User: A tyrosine on one of the target's strands sits at the binding site, near methionines, phenylalanines and charged loops. The target is an ABC-type transport auxiliary lipoprotein component domain-containing protein from Alteromonadaceae, or possibly one domain of it.

Its sequence is MRTKLFAAACFAALLSGCSSAPASLTYYVLHSPQATTEEQPEPAARVYIEQLSLPEYLKQRSLAMQTGPATVYFSPRHVWAEPLDKSLRQALTASLQRHGVAVLPAAVYSPQYPVSGLHIKIDDFIPAFDGNVLIKGQYWKEDENTQPQIHQFDFRRPMQGDGFEEAVATMRLLVDDLASAISDKAP

The starting minibinder is MSVIERRIRMARWMLRDVRKARRDAEKGGKPKKFKDFNDFSASDIAYFSKEIKELQAMLDEAEA

Backbone model:
Amino acid sequence: MRTKLFAAACFAALLSGCSSAPASLTYYVLHSPQATTEEQPEPAARVYIEQLSLPEYLKQRSLAMQTGPATVYFSPRHVWAEPLDKSLRQALTASLQRHGVAVLPAAVYSPQYPVSGLHIKIDDFIPAFDGNVLIKGQYWKEDENTQPQIHQFDFRRPMQGDGFEEAVATMRLLVDDLASAISDKAP
Amino acid sequence: MSVIERRIRMARWMLRDVRKARRDAEKGGKPKKFKDFNDFSASDIAYFSKEIKELQAMLDEAEA
């Protein structure tokens, strides 16, 4: 009786030791999973996102922080739940719609309706060592009859604290800043 | 908050993250071939610790 109880206790202790979870990973999405339930205003412009590109150092799973002018830290514990470019496309689409710019999916794109081809090249999108989060890059709208004007952007917002949740929240605000800039330049 | 104070906060954040990752790896019983991970995390800890010390000295001097 006690030998079986002792063996069971040892077995339970072994299972507890063997039940160690992998290193605790936290998964983030840039877009808000909380769907917008409010009606959007009638769009003033329509775009199709022809290109949205990230630099190679942002195509890996770890959340990144700029630690100096030429150095980056990648968290071993905090990762994107999906490729950041997919999350960014979703977040930017929602933000553009809030600013009166409808983003057409590829399946709905029709050449008989006037639609601008939007190209976005992200150079950096990262919390920086100075306590800001930054988003930098270029965008342009394709027009068949004119040379496209390339718009540079460099937006920065201070974090209100530290930590990856605050960083991602601040990154969402920067996506909205980019959407606002794109909507302001949509004549 | 000053620029120096924000930089200290960011460096402390990264130091907490890398220290937690190193502790988790030590508790998880790392394979023999994880020596390179320990070397990198030790280097990161030293880097952020030095950064914080230097920034704190700058902050102390600016407030004196």

How should I read the trials?

Advisor: Every structure is modelled, so each verdict on binding is a prediction, not a measurement. Each trial mutates the best binder so far, called the reference.

User: The binder's first helix takes R to M at position 9 and K to E at position 20. R9 hydrogen-bonds to the backbone of target M159 and G161, and K20 lies against target R77. What happens?

Advisor: The predicted effect is positive, and both mutations carry forward. M9 gives up those bonds but still rests on target G161 and D162, while E20 forms a salt bridge with R77. Relieving repulsion between positive charges plausibly helps, though neither mutation is isolated.

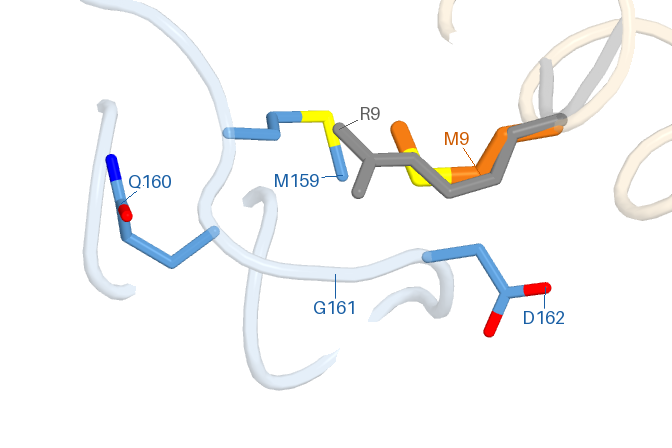
R to M at position 9 near target M159, G161 and D162, with the old side chain gray, the new one orange and target residues blue. Only one of the repeated predictions is pictured each time, with dashes for its possible hydrogen bonds; a bond that most other predictions lack is treated as absent in the text.

User: What about R to L at position 6 and E to N at position 20? R6 now bonds to target M159's backbone, and E20 pairs with R77.

Advisor: The pair scores below the reference. L6 only grazes target D130 and G131, and neutral N20 touches R77 without a salt bridge. Leucine cannot donate a side-chain hydrogen bond, which may contribute.

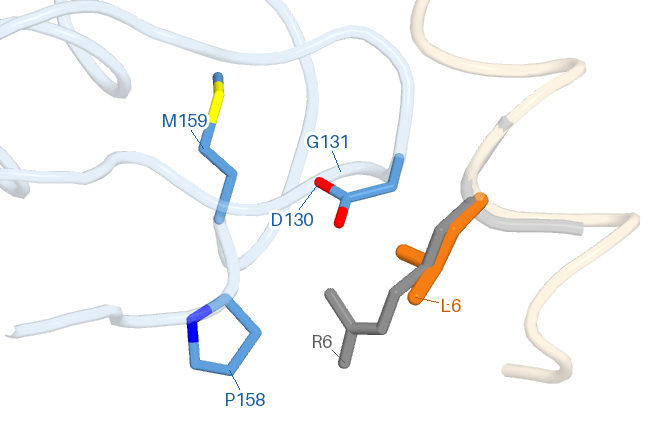
R to L at position 6, near target D130, G131 and M159.

User: Take M to I at position 10 and A to Q at position 21. M10 contacts target F129, G131 and M159; binder A21 meets target P76 and R77.

Advisor: This is strongly disfavored by the calculation. No reliable pose emerges, so contacts cannot explain it. Branched isoleucine or longer glutamine might fit poorly.

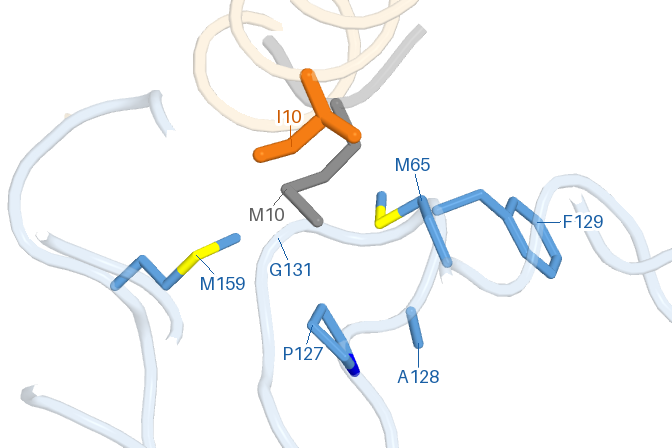
M to I at position 10, near target F129, G131 and M159.

User: And D to H at position 17 with F to W at position 48? D17 hydrogen-bonds to target Y73, S75 and H78. F48, on the second helix, leans on target T67 and Y73.

Advisor: The predicted effect is strongly negative, and the binder's placement is uncertain. Histidine may disrupt bonds suited to a compact carboxylate, or tryptophan may crowd Y73.

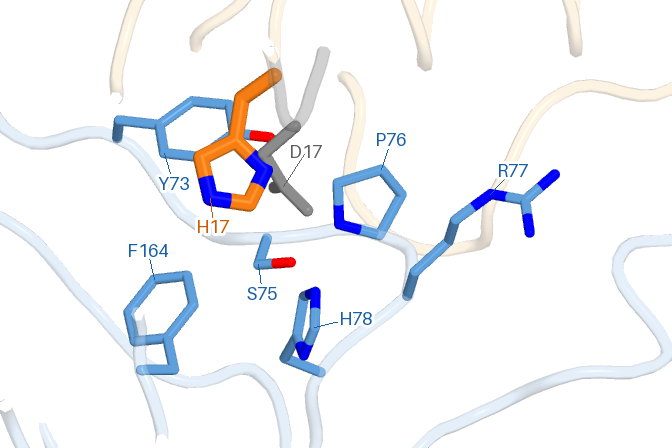
D to H at position 17, near target Y73, S75 and H78.

User: Consider R to M at position 7 and G to H at position 28. R7 lies on target F129, and G28 has no lasting contact.

Advisor: These score above the reference and are both kept. M7 stays on F129, H28 reaches target A21, and binder D24 bonds to target S24's backbone. Binder R6 switches to target D130's backbone. A nonpolar neighbor for F129 and a longer contact surface could each help.

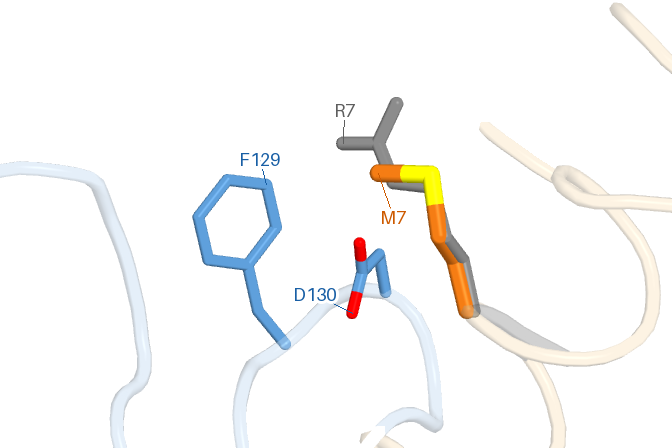
R to M at position 7, near target F129 and D130.

User: What of R to K at position 16 and E to D at position 20? The old residues form salt bridges with target D162 and R77, respectively.

Advisor: The predicted effect is neutral, so the reference stays. K16 has no stable contact and the shorter D20 hardly reaches R77, suggesting these bridges are not essential.

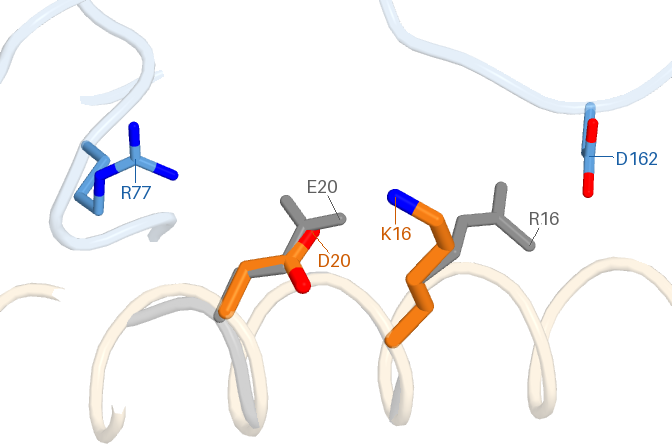
R to K at position 16 and E to D at position 20, with target D162 and R77.

User: Suppose we have M to F at position 14 and V to F at position 18. M14 touches target M65, T67 and Y73, and V18 touches Y73.

Advisor: The calculation disfavors them. F14 trades Y73 for target F129, F18 remains on Y73, and binder R6 loses its bond to D130. The bulkier rings may shift the helix.

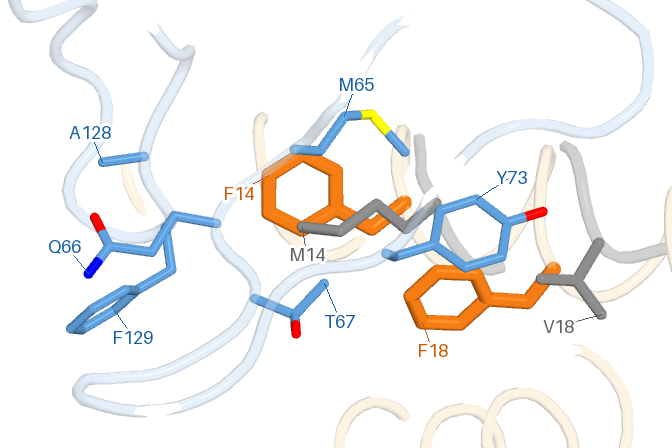
M to F at position 14 and V to F at position 18, near target M65, T67, Y73 and F129.

User: How about H to V at position 28 and P to I at position 31? H28 rests on target A21, while P31, in the binder's loop, brushes target A23 and P76.

Advisor: That variant scores below the reference. V28 scarcely meets A21, I31 makes no steady contact, and binder D24 loses its bond to S24. Valine may be too short, or proline may help shape the loop.

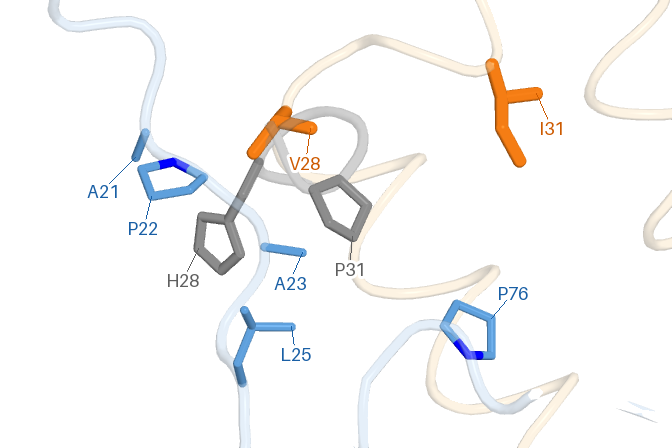
H to V at position 28 and P to I at position 31, near target A21, A23 and P76.

User: What follows from M to R at position 9 and M to F at position 10? M9 contacts target G161 and D162; M10 contacts target P127, G131 and M159.

Advisor: It scores about level with the reference and is not kept. R9 regains a backbone bond to M159, and F10 spreads over target Q66, T67, A128, F129 and M159. Binder D24 loses its bond to S24, so gains and losses may cancel.

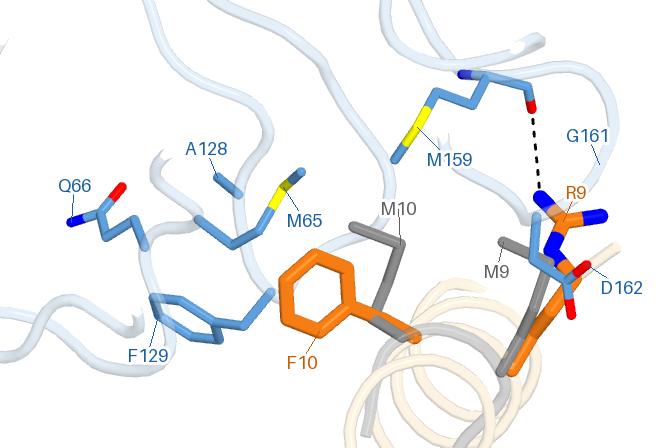
M to R at position 9 and M to F at position 10, near target A128, F129, M159 and D162.

User: Now take W to F at position 13 and F to N at position 48. W13 nestles among target M65, M159, D162, G163, F164 and A167, and F48 covers T67 and Y73.

Advisor: The result falls far below the reference in the calculation. F13 no longer reaches M159 or A167, and N48 loses hold of the target. Both mutations shrink the nonpolar contact, a likely cause.

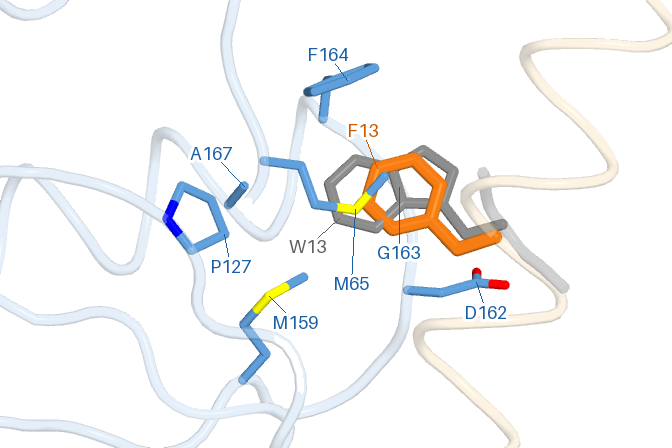
W to F at position 13, among target M65, M159, F164 and A167.

User: What about M to F at position 10 with A to L at position 42? M10 sits on target P127, G131 and M159, while A42 has no regular target contact.

Advisor: The calculation favors this pair, which becomes the reference. F10 lies against target M65, T67, A128 and F129, and binder F34 gains target S75. L42 stays off the interface. The ring may fill this patch well, but it brought no net gain alongside R9, so L42 or retaining M9 may also matter.

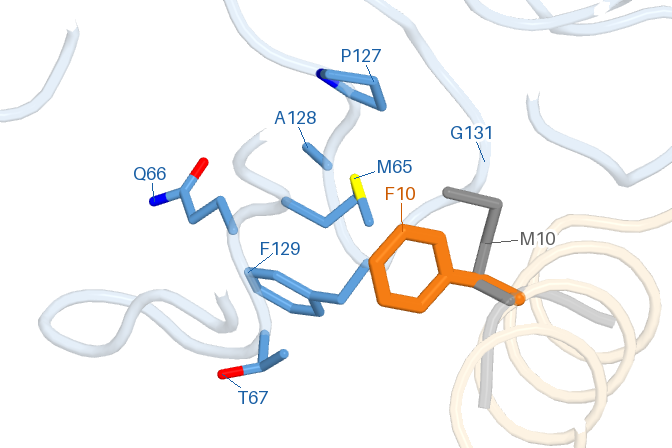
M to F at position 10, near target M65, T67, A128 and F129.

User: And V to L at position 18 with F to L at position 34? V18 meets target Y73, and F34, in the loop, covers target F74, S75 and P76.

Advisor: The predicted effect is negative. L18 still meets Y73, but L34 has no consistent contact. The broad ring probably holds the loop against the target better, though L18 could share the blame.

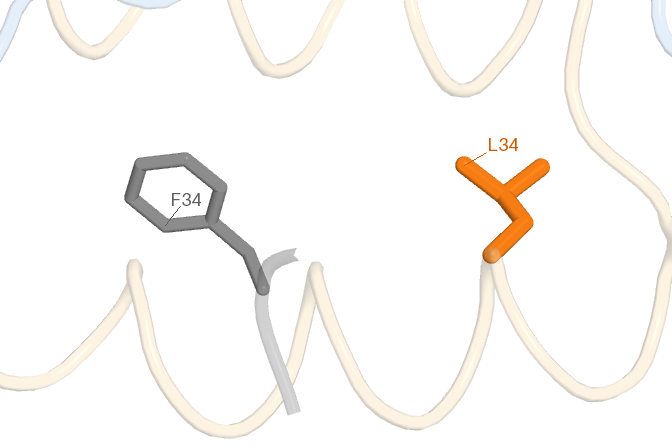
F to L at position 34, with the old binder laid onto the new pose and no target residue close enough to draw.

User: Consider D to G at position 36, in the loop, and S to L at position 41, in the second helix. Neither old residue steadily touches the target.

Advisor: Together they are disfavored by the calculation. The new residues also stay clear, yet binder F34 slips off target F74 and S75. The effect seems indirect, perhaps through a looser loop.

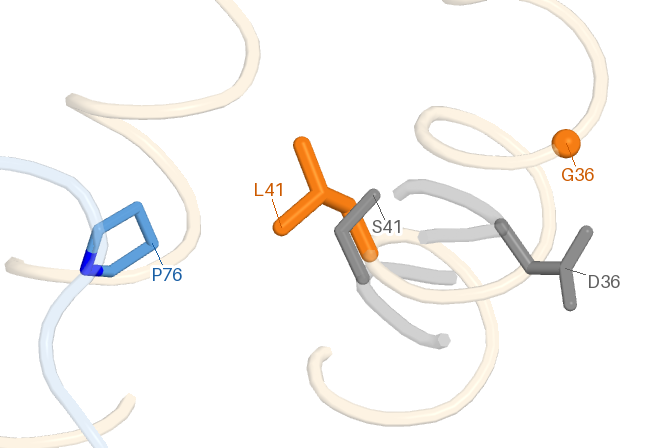
D to G at position 36 and S to L at position 41, with target P76.

User: What happens with R to N at position 6 and W to Y at position 13? R6 bonds to target D130's backbone, and W13 fills the pocket around target M65, M159 and F164.

Advisor: The variant scores far below the reference, with no dependable pose to inspect. Tyrosine, like phenylalanine, may underfill the pocket, and asparagine may lack arginine's reach.

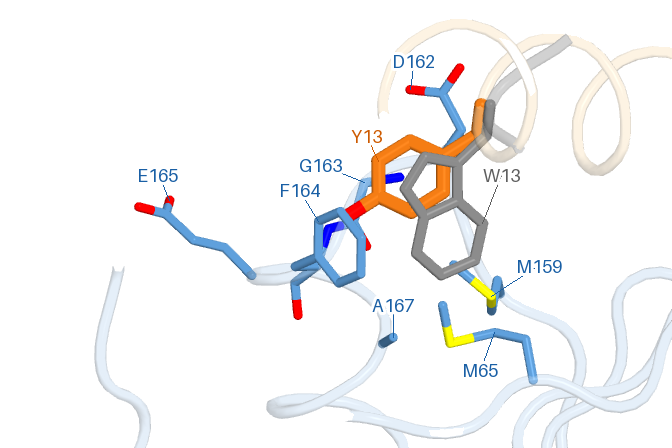
W to Y at position 13, laid onto the earlier design's pose, near target M65, M159 and F164.

User: And M to A at position 14 with V to A at position 18? M14 contacts target M65 and Y73, and V18 contacts Y73.

Advisor: The predicted effect is strongly negative. A14 barely reaches M65, and A18 only skims Y73. Methyl groups likely leave gaps in the nonpolar center of the interface.

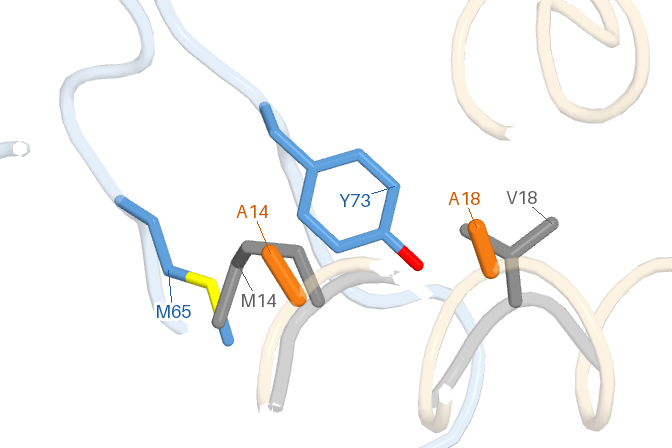
M to A at position 14 and V to A at position 18, near target M65 and Y73.

User: Which design is best overall?

Advisor: The one carrying M7, M9, F10, E20, H28 and L42. It scores far above the start and has a confidently predicted interface.

Its sequence is MSVIERMIMFARWMLRDVREARRDAEKHGKPKKFKDFNDFSLSDIAYFSKEIKELQAMLDEAEA

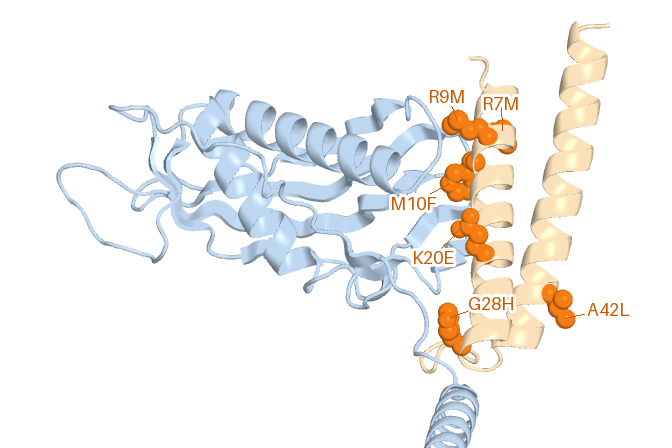
The final complex, with the target pale blue, the binder pale orange and side chains that differ from the start as orange spheres.

User: So what does this target want from a binder?

Advisor: The predictions favor a nonpolar center: binder W13 in the pocket by target M159 and F164, medium-sized M14 and V18 against target Y73, and M7 and F10 by target F129. Binder F48 covers T67 and Y73, while F34 covers target F74 to P76.

Around that center, they favor D17 bonding to target Y73, S75 and H78, R6 reaching the target backbone, a small residue at binder position 21, and H28 beside target A21. An acidic residue at position 20 suits target R77, although the salt bridge itself appears dispensable.

Mutations came in pairs, so individual roles remain inferences. Still, the predictions argue against smaller rings at position 13, alanines or phenylalanines together at 14 and 18, a positive charge facing R77, and mutations that loosen the loop around F34.